# Residue replacements in an antibody Fv against a DUF4351 domain-containing protein

The target is a DUF4351 domain-containing protein from Streptosporangiales, possibly just one domain of it.

Target sequence: MASRTYEYKSEFARKYVAEGEARGEARGEARGMAKVILRAMAARGVAVSEEVRERIASCTSIDQLEAWGDRVAFVDSAEELFD

Starting Fv, numbered sequentially along each chain: VH: QVQLVQSGAEVKKPGSSVKVSCKASGGDFSKRSIGWVRQAPGQGLEWVGSVFMGSGKANYARKFQGRVTITADKSSNIAYMELTSLRFEDTAVYYCARLAIGGDPREGGETVGGKDVWGQGTTVTVSS VL: QSALTQPPSASGSPGQSVTISCTGTYNDPGLIRLVSWYQQHAGKVPKLMIFEAKKRPSGVPDRFSGSKSGNTASLTVSGLQAEDEADYYCSSLDLKERAVVFGGGTKLTVL

Predicted starting complex, target first:
Amino acid sequence: MASRTYEYKSEFARKYVAEGEARGEARGEARGMAKVILRAMAARGVAVSEEVRERIASCTSIDQLEAWGDRVAFVDSAEELFD
Amino acid sequence: QVQLVQSGAEVKKPGSSVKVSCKASGGDFSKRSIGWVRQAPGQGLEWVGSVFMGSGKANYARKFQGRVTITADKSSNIAYMELTSLRFEDTAVYYCARLAIGGDPREGGETVGGKDVWGQGTTVTVSS
Amino acid sequence: QSALTQPPSASGSPGQSVTISCTGTYNDPGLIRLVSWYQQHAGKVPKLMIFEAKKRPSGVPDRFSGSKSGNTASLTVSGLQAEDEADYYCSSLDLKERAVVFGGGTKLTVL
């Protein structure tokens, strides 16, 4: 009885951990890219409002963060990223 | 399929101008930039400038400022590069490209293509 | 300003590994992540091999790898094959000049 319950919980736990790791890697990648975007704007001396900073920092779409990364060197203002 | 198709080869005299077109198709370019990169015979790649297709905002390499104009026609998805006061050293193949400088070129999601895309190149020859 | 310096040539025998360096003054050391590598065969358009310093686009063999240390990004081609003979360019951003910069290129020869 305990052995079967342990195996069931163990199988469920392994699946849950694998799913959590995949989500963690995606969030880590998004946070990493957001940091690069914000560092680039700071290095350019572009003012970033708290609203814009939060929008970039909380973004979970890799495709969106990459589109912003393509533009970060060229915009005149942080708001221009959102055009 | 995401494609960039350029206008044909040009032969020009020194002091004249050339305008090269780059038609983008097979995707949504409204949130992307088109870059112009040239390569003289036997030489490396040199960035000329870029335009953001959504706004028409352009940026130019310092070397070309004052001689180059890069524009976008959003309704037709065509980018243009015009180079004036041509010199012999402007002889090159001119590429338009959607460069993946800070992006992850993945397929799927909202971004079509997700990787670098290059036009076939336009040979501009400046000779007298 | 942010010139990217590559060796003009590199060579190796089939099966060996070759590393090509790309050294520059990056505006911020953390931004070396924005280095890309392009392969160009003679008469062909360039092809992206590495982006964000270490990432491979879909369809690029895993024998192509990127790394970074200090102000230097590197491209390593392991298990060298004849078809790897090409010109290789690094590229990055110059944030002050609002420009894309390419290295001068490295001609890789497979002996």

All structures and outcomes here are a model's predictions, and none has been checked by measurement.

1. Is VL R98Y predicted to be good or bad for binding? Very bad, and the starting design remains the reference. In CDR-L3, R98 forms a salt bridge with target D76, despite lying near the like-charged target R44. With tyrosine, the model cannot place the Fv reliably, suggesting that the bridge is worth more than the repulsion costs.

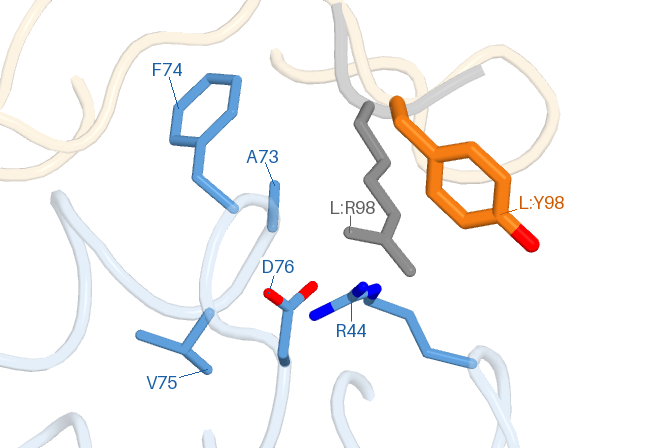
VL R98Y overlaid on the reference pose near target R44, F74 and D76, with the old side chain gray, the new one orange and target residues blue. Throughout, dashed lines are the polar contacts of just the one model drawn; a bond that most other predictions lack is treated as absent in the text.

2. Does the model class VL R33Y as affinity-enhancing, affinity-reducing or neutral? About neutral, so it is not kept. This CDR-L1 arginine pairs with target E29 and rests against target V36, whereas tyrosine only grazes target V36 and R39. The Fv moves, losing the VH G102 backbone hydrogen bond to target D70 and VL L31's contact with target A40. VL E52 also moves away from the like-charged target E66, which may offset those losses.

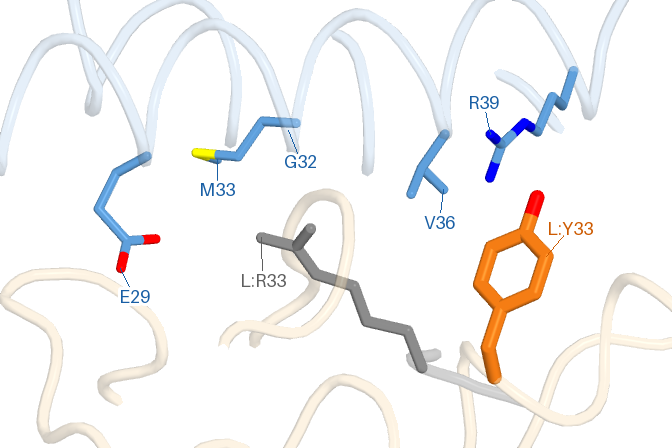
VL R33Y with target E29, V36 and R39.

3. Is predicted binding diminished in the VH F52M variant? Yes, diminished. The CDR-H2 phenylalanine lies against target R71, and methionine leaves the docking uncertain. A flat ring can stack on an arginine, which a flexible chain probably imitates poorly.

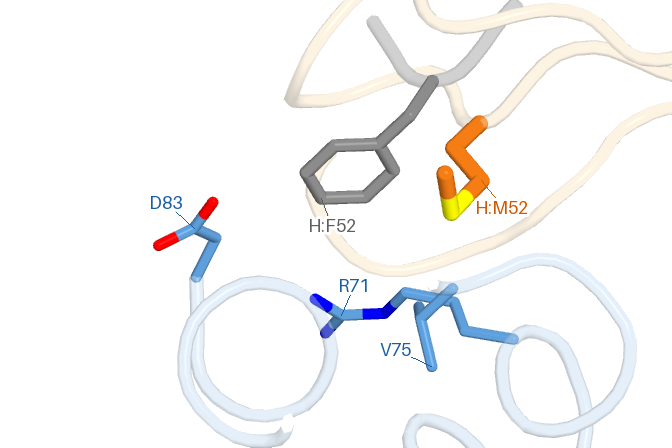
VH F52M with target R71, V75 and D83.

4. Should VH F52L be good or bad for modelled binding? Bad. Leucine is hydrophobic but offers target R71 no aromatic face, and again no dependable arrangement emerges. Hydrophobicity alone seems insufficient here.

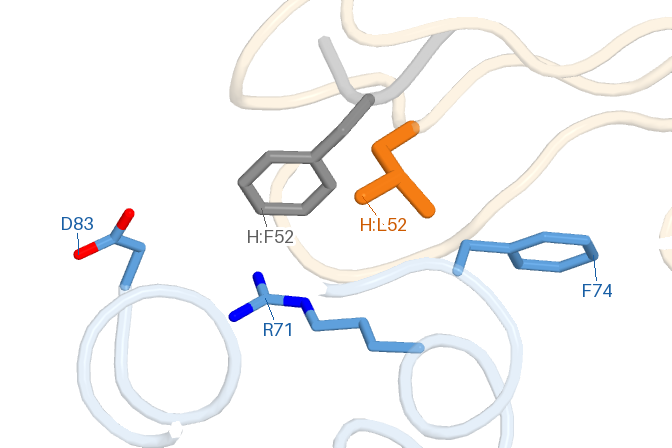
VH F52L with target R71, F74 and D83.

5. How do VH F52L, VH R106V and VL R33Y together affect predicted affinity? They reduce it greatly, and the complex is poorly defined. The ring against target R71 and the arginine paired with target E29 both go, while VH R106, in CDR-H3, has no consistent partner to lose. F52L is already harmful alone, but the further drop cannot be assigned to one replacement.

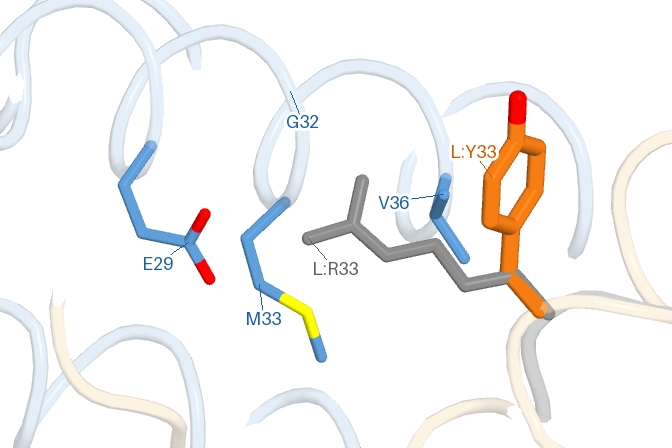
VL R33Y overlaid on the reference pose near target E29, M33 and V36.

6. Is binding expected to diminish with VH F52Y? No; it is enhanced, and this variant becomes the reference. Tyrosine keeps a ring against target R71, consistent with an aromatic preference. The contacts do not explain the gain, since the hydroxyl finds no evident partner, and both the VH G102 bond to target D70 and VL L31's contact with target A40 disappear.

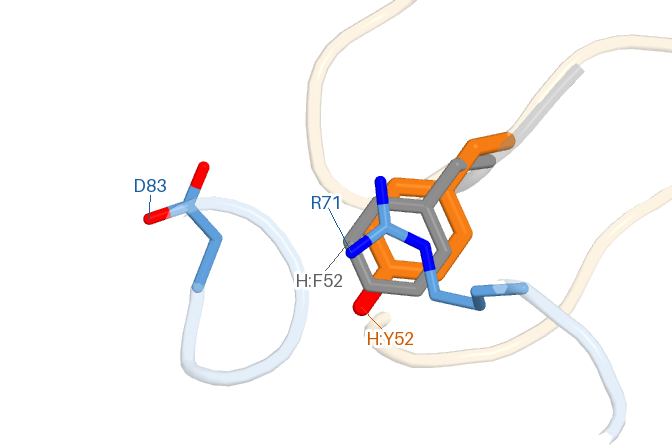
VH F52Y with target R71 and D83.

7. Is VL K55N good or bad for computed binding? Bad. In the reference, this CDR-L2 lysine forms salt bridges with target E29 and E66. Asparagine, shorter and uncharged, makes no lasting contact, so this acidic patch appears to favor a long, positive side chain.

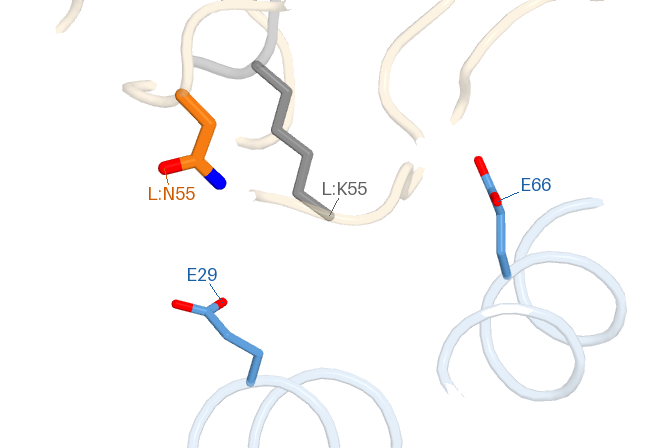
VL K55N with target E29 and E66.

8. Are VH L99H, VH I101H and VL L31Q jointly predicted to enhance affinity, reduce it or leave it alone? They reduce it sharply. In CDR-H3, L99 brushes target D70 and I101 brushes target G69 and D70, while L31 in CDR-L1 has no regular contact. With all three made polar, the model finds no convincing fit. The histidines may crowd the target helix, but no replacement is tested separately.

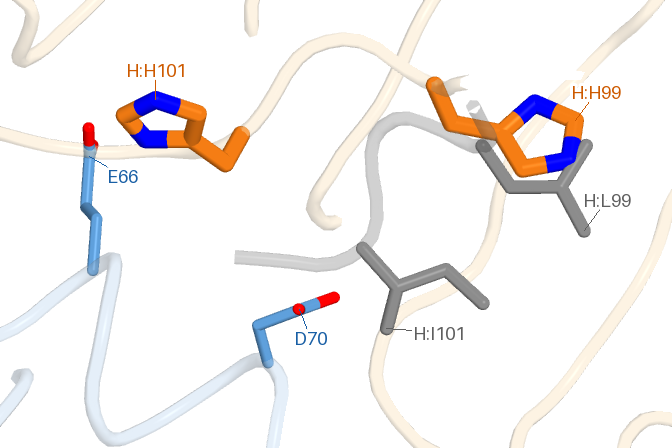
VH I101H and L99H overlaid on the reference pose near target E66 and D70.

9. Does VH K57N diminish predicted binding? Yes, greatly. The CDR-H2 lysine makes a salt bridge with target D76 and lies along target E80. Asparagine manages a hydrogen bond to E80 but loses the bridge, and a neutral amide is probably a poor substitute for a positive charge between two acids.

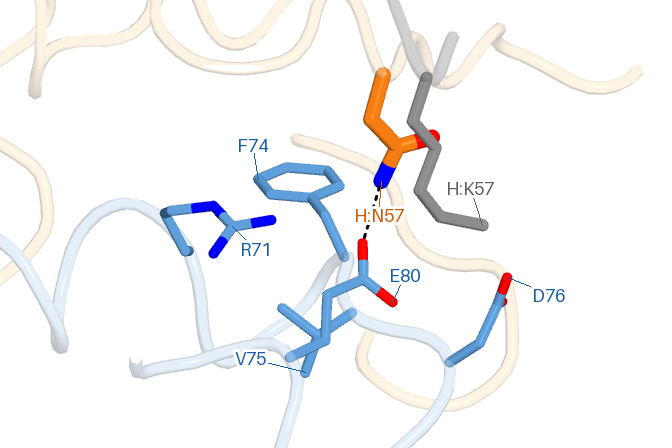
VH K57N with target F74, D76 and E80.

10. With VH Y52 in place, is VL R98Y good or bad for modelled binding? Very bad again. Here the arginine leans on target F74 as well as pairing with target D76, and tyrosine leaves the Fv without a reliable placement. Together with round 9, this suggests that D76 needs positive partners from both chains.

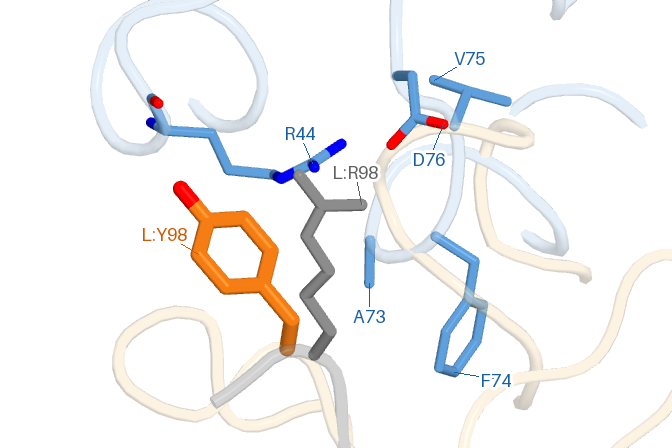
VL R98Y overlaid on the reference pose near target R44, F74 and D76.

11. Would the model call VL D28K affinity-enhancing, affinity-reducing or neutral? Affinity-reducing. The CDR-L1 aspartate sits against target R39. Lysine touches target A43 instead, and VL L31 regains target A40, but these contacts evidently do not compensate. A positive charge probably suits the neighborhood of R39 less than a negative one.

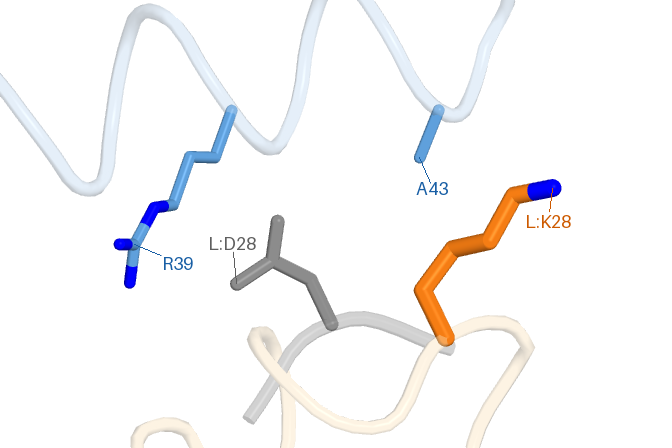
VL D28K with target R39 and A43.

12. Is computed binding diminished by VH T111P? Yes, diminished. Neither threonine nor proline at this CDR-H3 position holds a contact with the target, so the contacts offer no explanation. Proline may restrict the loop's shape unfavorably.

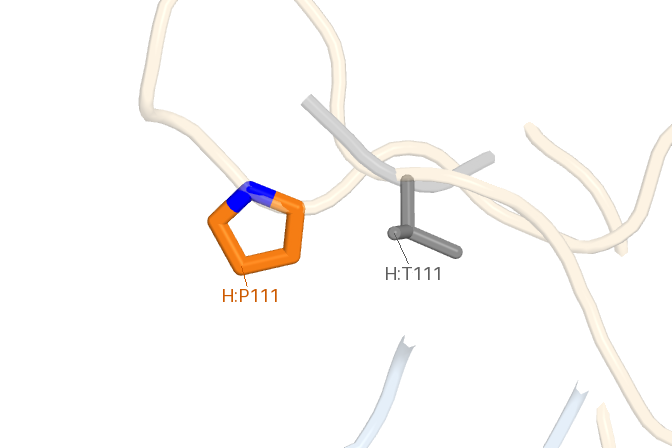
VH T111P with the old binder overlaid on the new pose, and no target residue close enough to draw.

13. Is the combination of VH L99A, VL G30R and VL E52Q expected to be good or bad for binding? Very bad, with no trustworthy docking. VH L99 lightly touches target D70, and VL G30, in CDR-L1, skims target V36. VL E52, in CDR-L2, rests on target E66 and near target E29, both like-charged. Removing its charge could help in principle, while a bulky arginine beside V36 could hurt, but the effects cannot be separated.

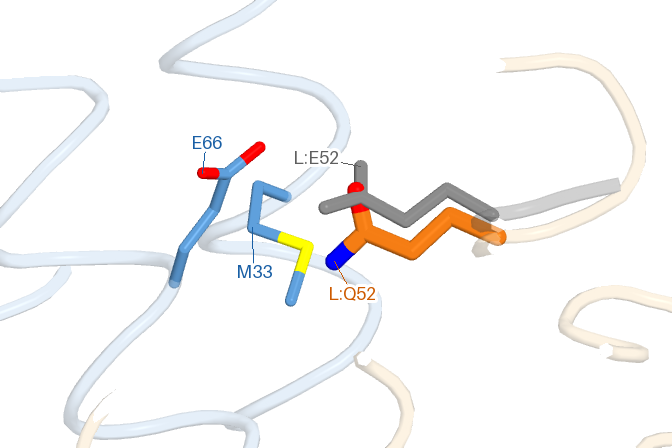
VL E52Q overlaid on the reference pose near target M33 and E66.

14. Does VH N59W raise, lower or preserve predicted affinity? It lowers it. The CDR-H2 asparagine rests on target F74, and tryptophan keeps that contact while adding a hydrogen bond to the F74 backbone. However, the Fv repositions: VH R32 gains target A67 and VL L31 gains target A40, but VH K57 loses its contact with target E80. The large ring may disturb the wider fit more than it helps locally.

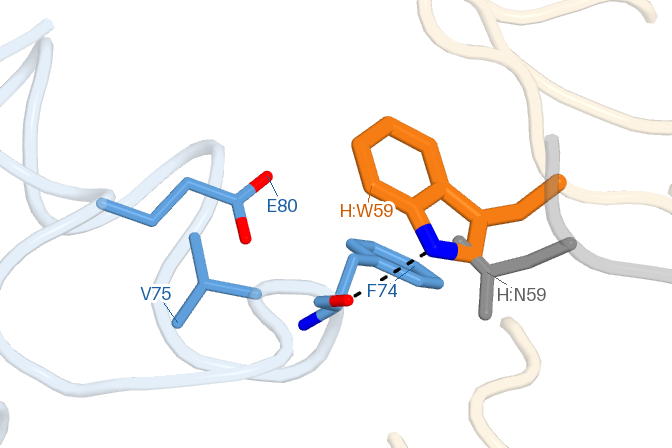
VH N59W with target F74, V75 and E80.

15. Is modelled binding diminished when VH Y52F, VL G30V and VL V100R come together? No; it is greatly enhanced, and all three enter the new reference. The restored phenylalanine still lies against target R71. Where glycine only skimmed target V36, VL V30 nestles against target V36 and A40, a plausible hydrophobic match. In CDR-L3, VL R100 lightly touches target D70 as well as the F74 that valine brushed.

Elsewhere, VH S33 and I101 gain backbone hydrogen bonds to target D70 and E66 respectively, and VH R32 settles against D70, while framework VH W47 leaves target F74. The starting design also has F52, which points to the VL pair as the source of the gain, though neither is tested alone.

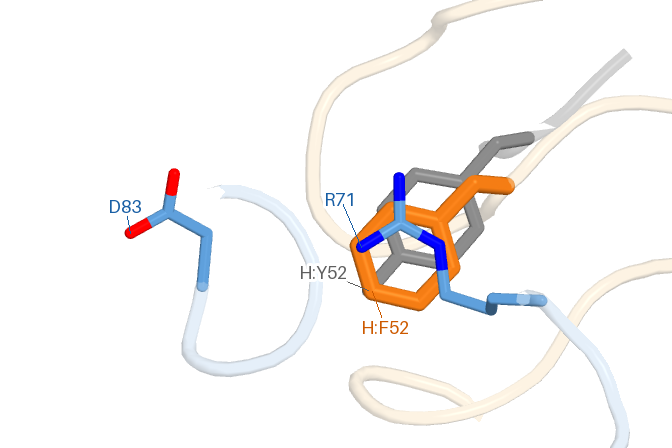
VH Y52F with target R71 and D83.

16. Is VL A99R predicted to be good or bad for binding? Very bad. Both side chains at this CDR-L3 position merely graze target F74. VH K31 gains a backbone hydrogen bond to target R71, and VH S33 and F52 press against target D70. However, VH K57 loses both target D76 and E80, and VL L93 loses target A73. Those losses probably dominate, echoing round 9.

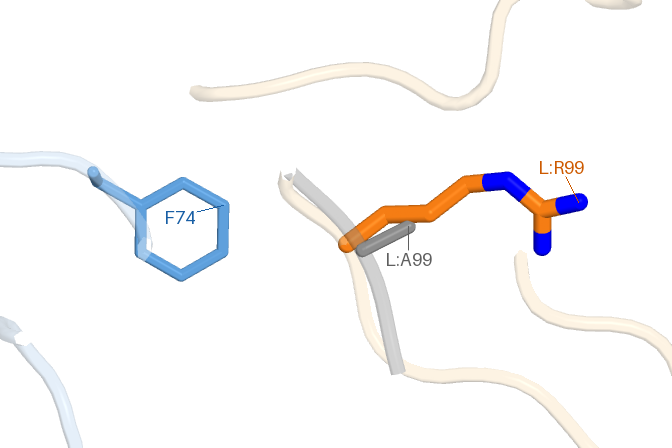
VL A99R with target F74.

17. How is VH V112L expected to affect affinity? It is roughly neutral, and the reference stands. The CDR-H3 valine sits against target I62, whereas leucine only brushes target E66, and VH R32 no longer lies snugly on target D70. These contacts seem to carry little weight.

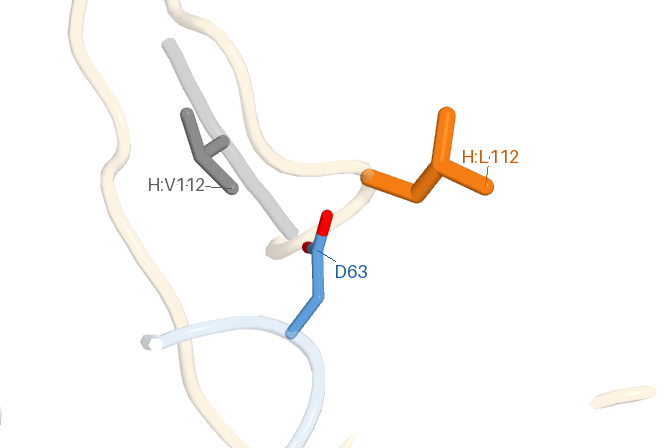
VH V112L with the old binder overlaid on the new pose, near target D63.

The best design overall comes from round 15 and differs from the start only by VL G30V and VL V100R. It is predicted to bind far better, with moderate confidence in the modelled interface.

Final Fv: VH: QVQLVQSGAEVKKPGSSVKVSCKASGGDFSKRSIGWVRQAPGQGLEWVGSVFMGSGKANYARKFQGRVTITADKSSNIAYMELTSLRFEDTAVYYCARLAIGGDPREGGETVGGKDVWGQGTTVTVSS VL: QSALTQPPSASGSPGQSVTISCTGTYNDPVLIRLVSWYQQHAGKVPKLMIFEAKKRPSGVPDRFSGSKSGNTASLTVSGLQAEDEADYYCSSLDLKERARVFGGGTKLTVL

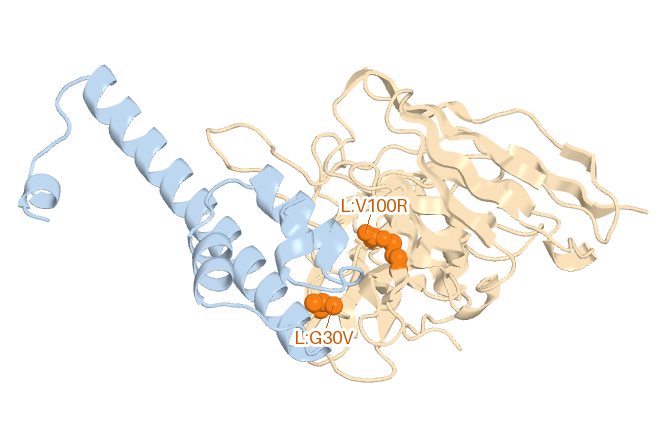
The whole final complex, with the target pale blue, the binder pale orange and side chains that differ from the start as orange spheres.

What does this target want from a binder? The predictions favor positive side chains facing its acids: VH K57 and VL R98 at target D76, and VL K55 at target E29. They also favor an aromatic ring at VH 52 against target R71, and a modest side chain such as VH N59 beside target F74.

In the final model, VL V30, L34, L93 and L95 cover a hydrophobic surface formed by target M33, V36, A40 and A73. VH R32, S33 and I101 hold target E66 and D70 through hydrogen bonds and a salt bridge, and VH R106 pairs with target E25. None of these is tested on its own.

The predictions argue against removing the charges at VH 57, VL 55 or VL 98, reversing the charge at VL 28, or putting leucine or methionine at VH 52. They also disfavor proline at VH 111, tryptophan at VH 59 and arginine at VL 99, the last two of which add contacts while weakening VH K57's hold on the target.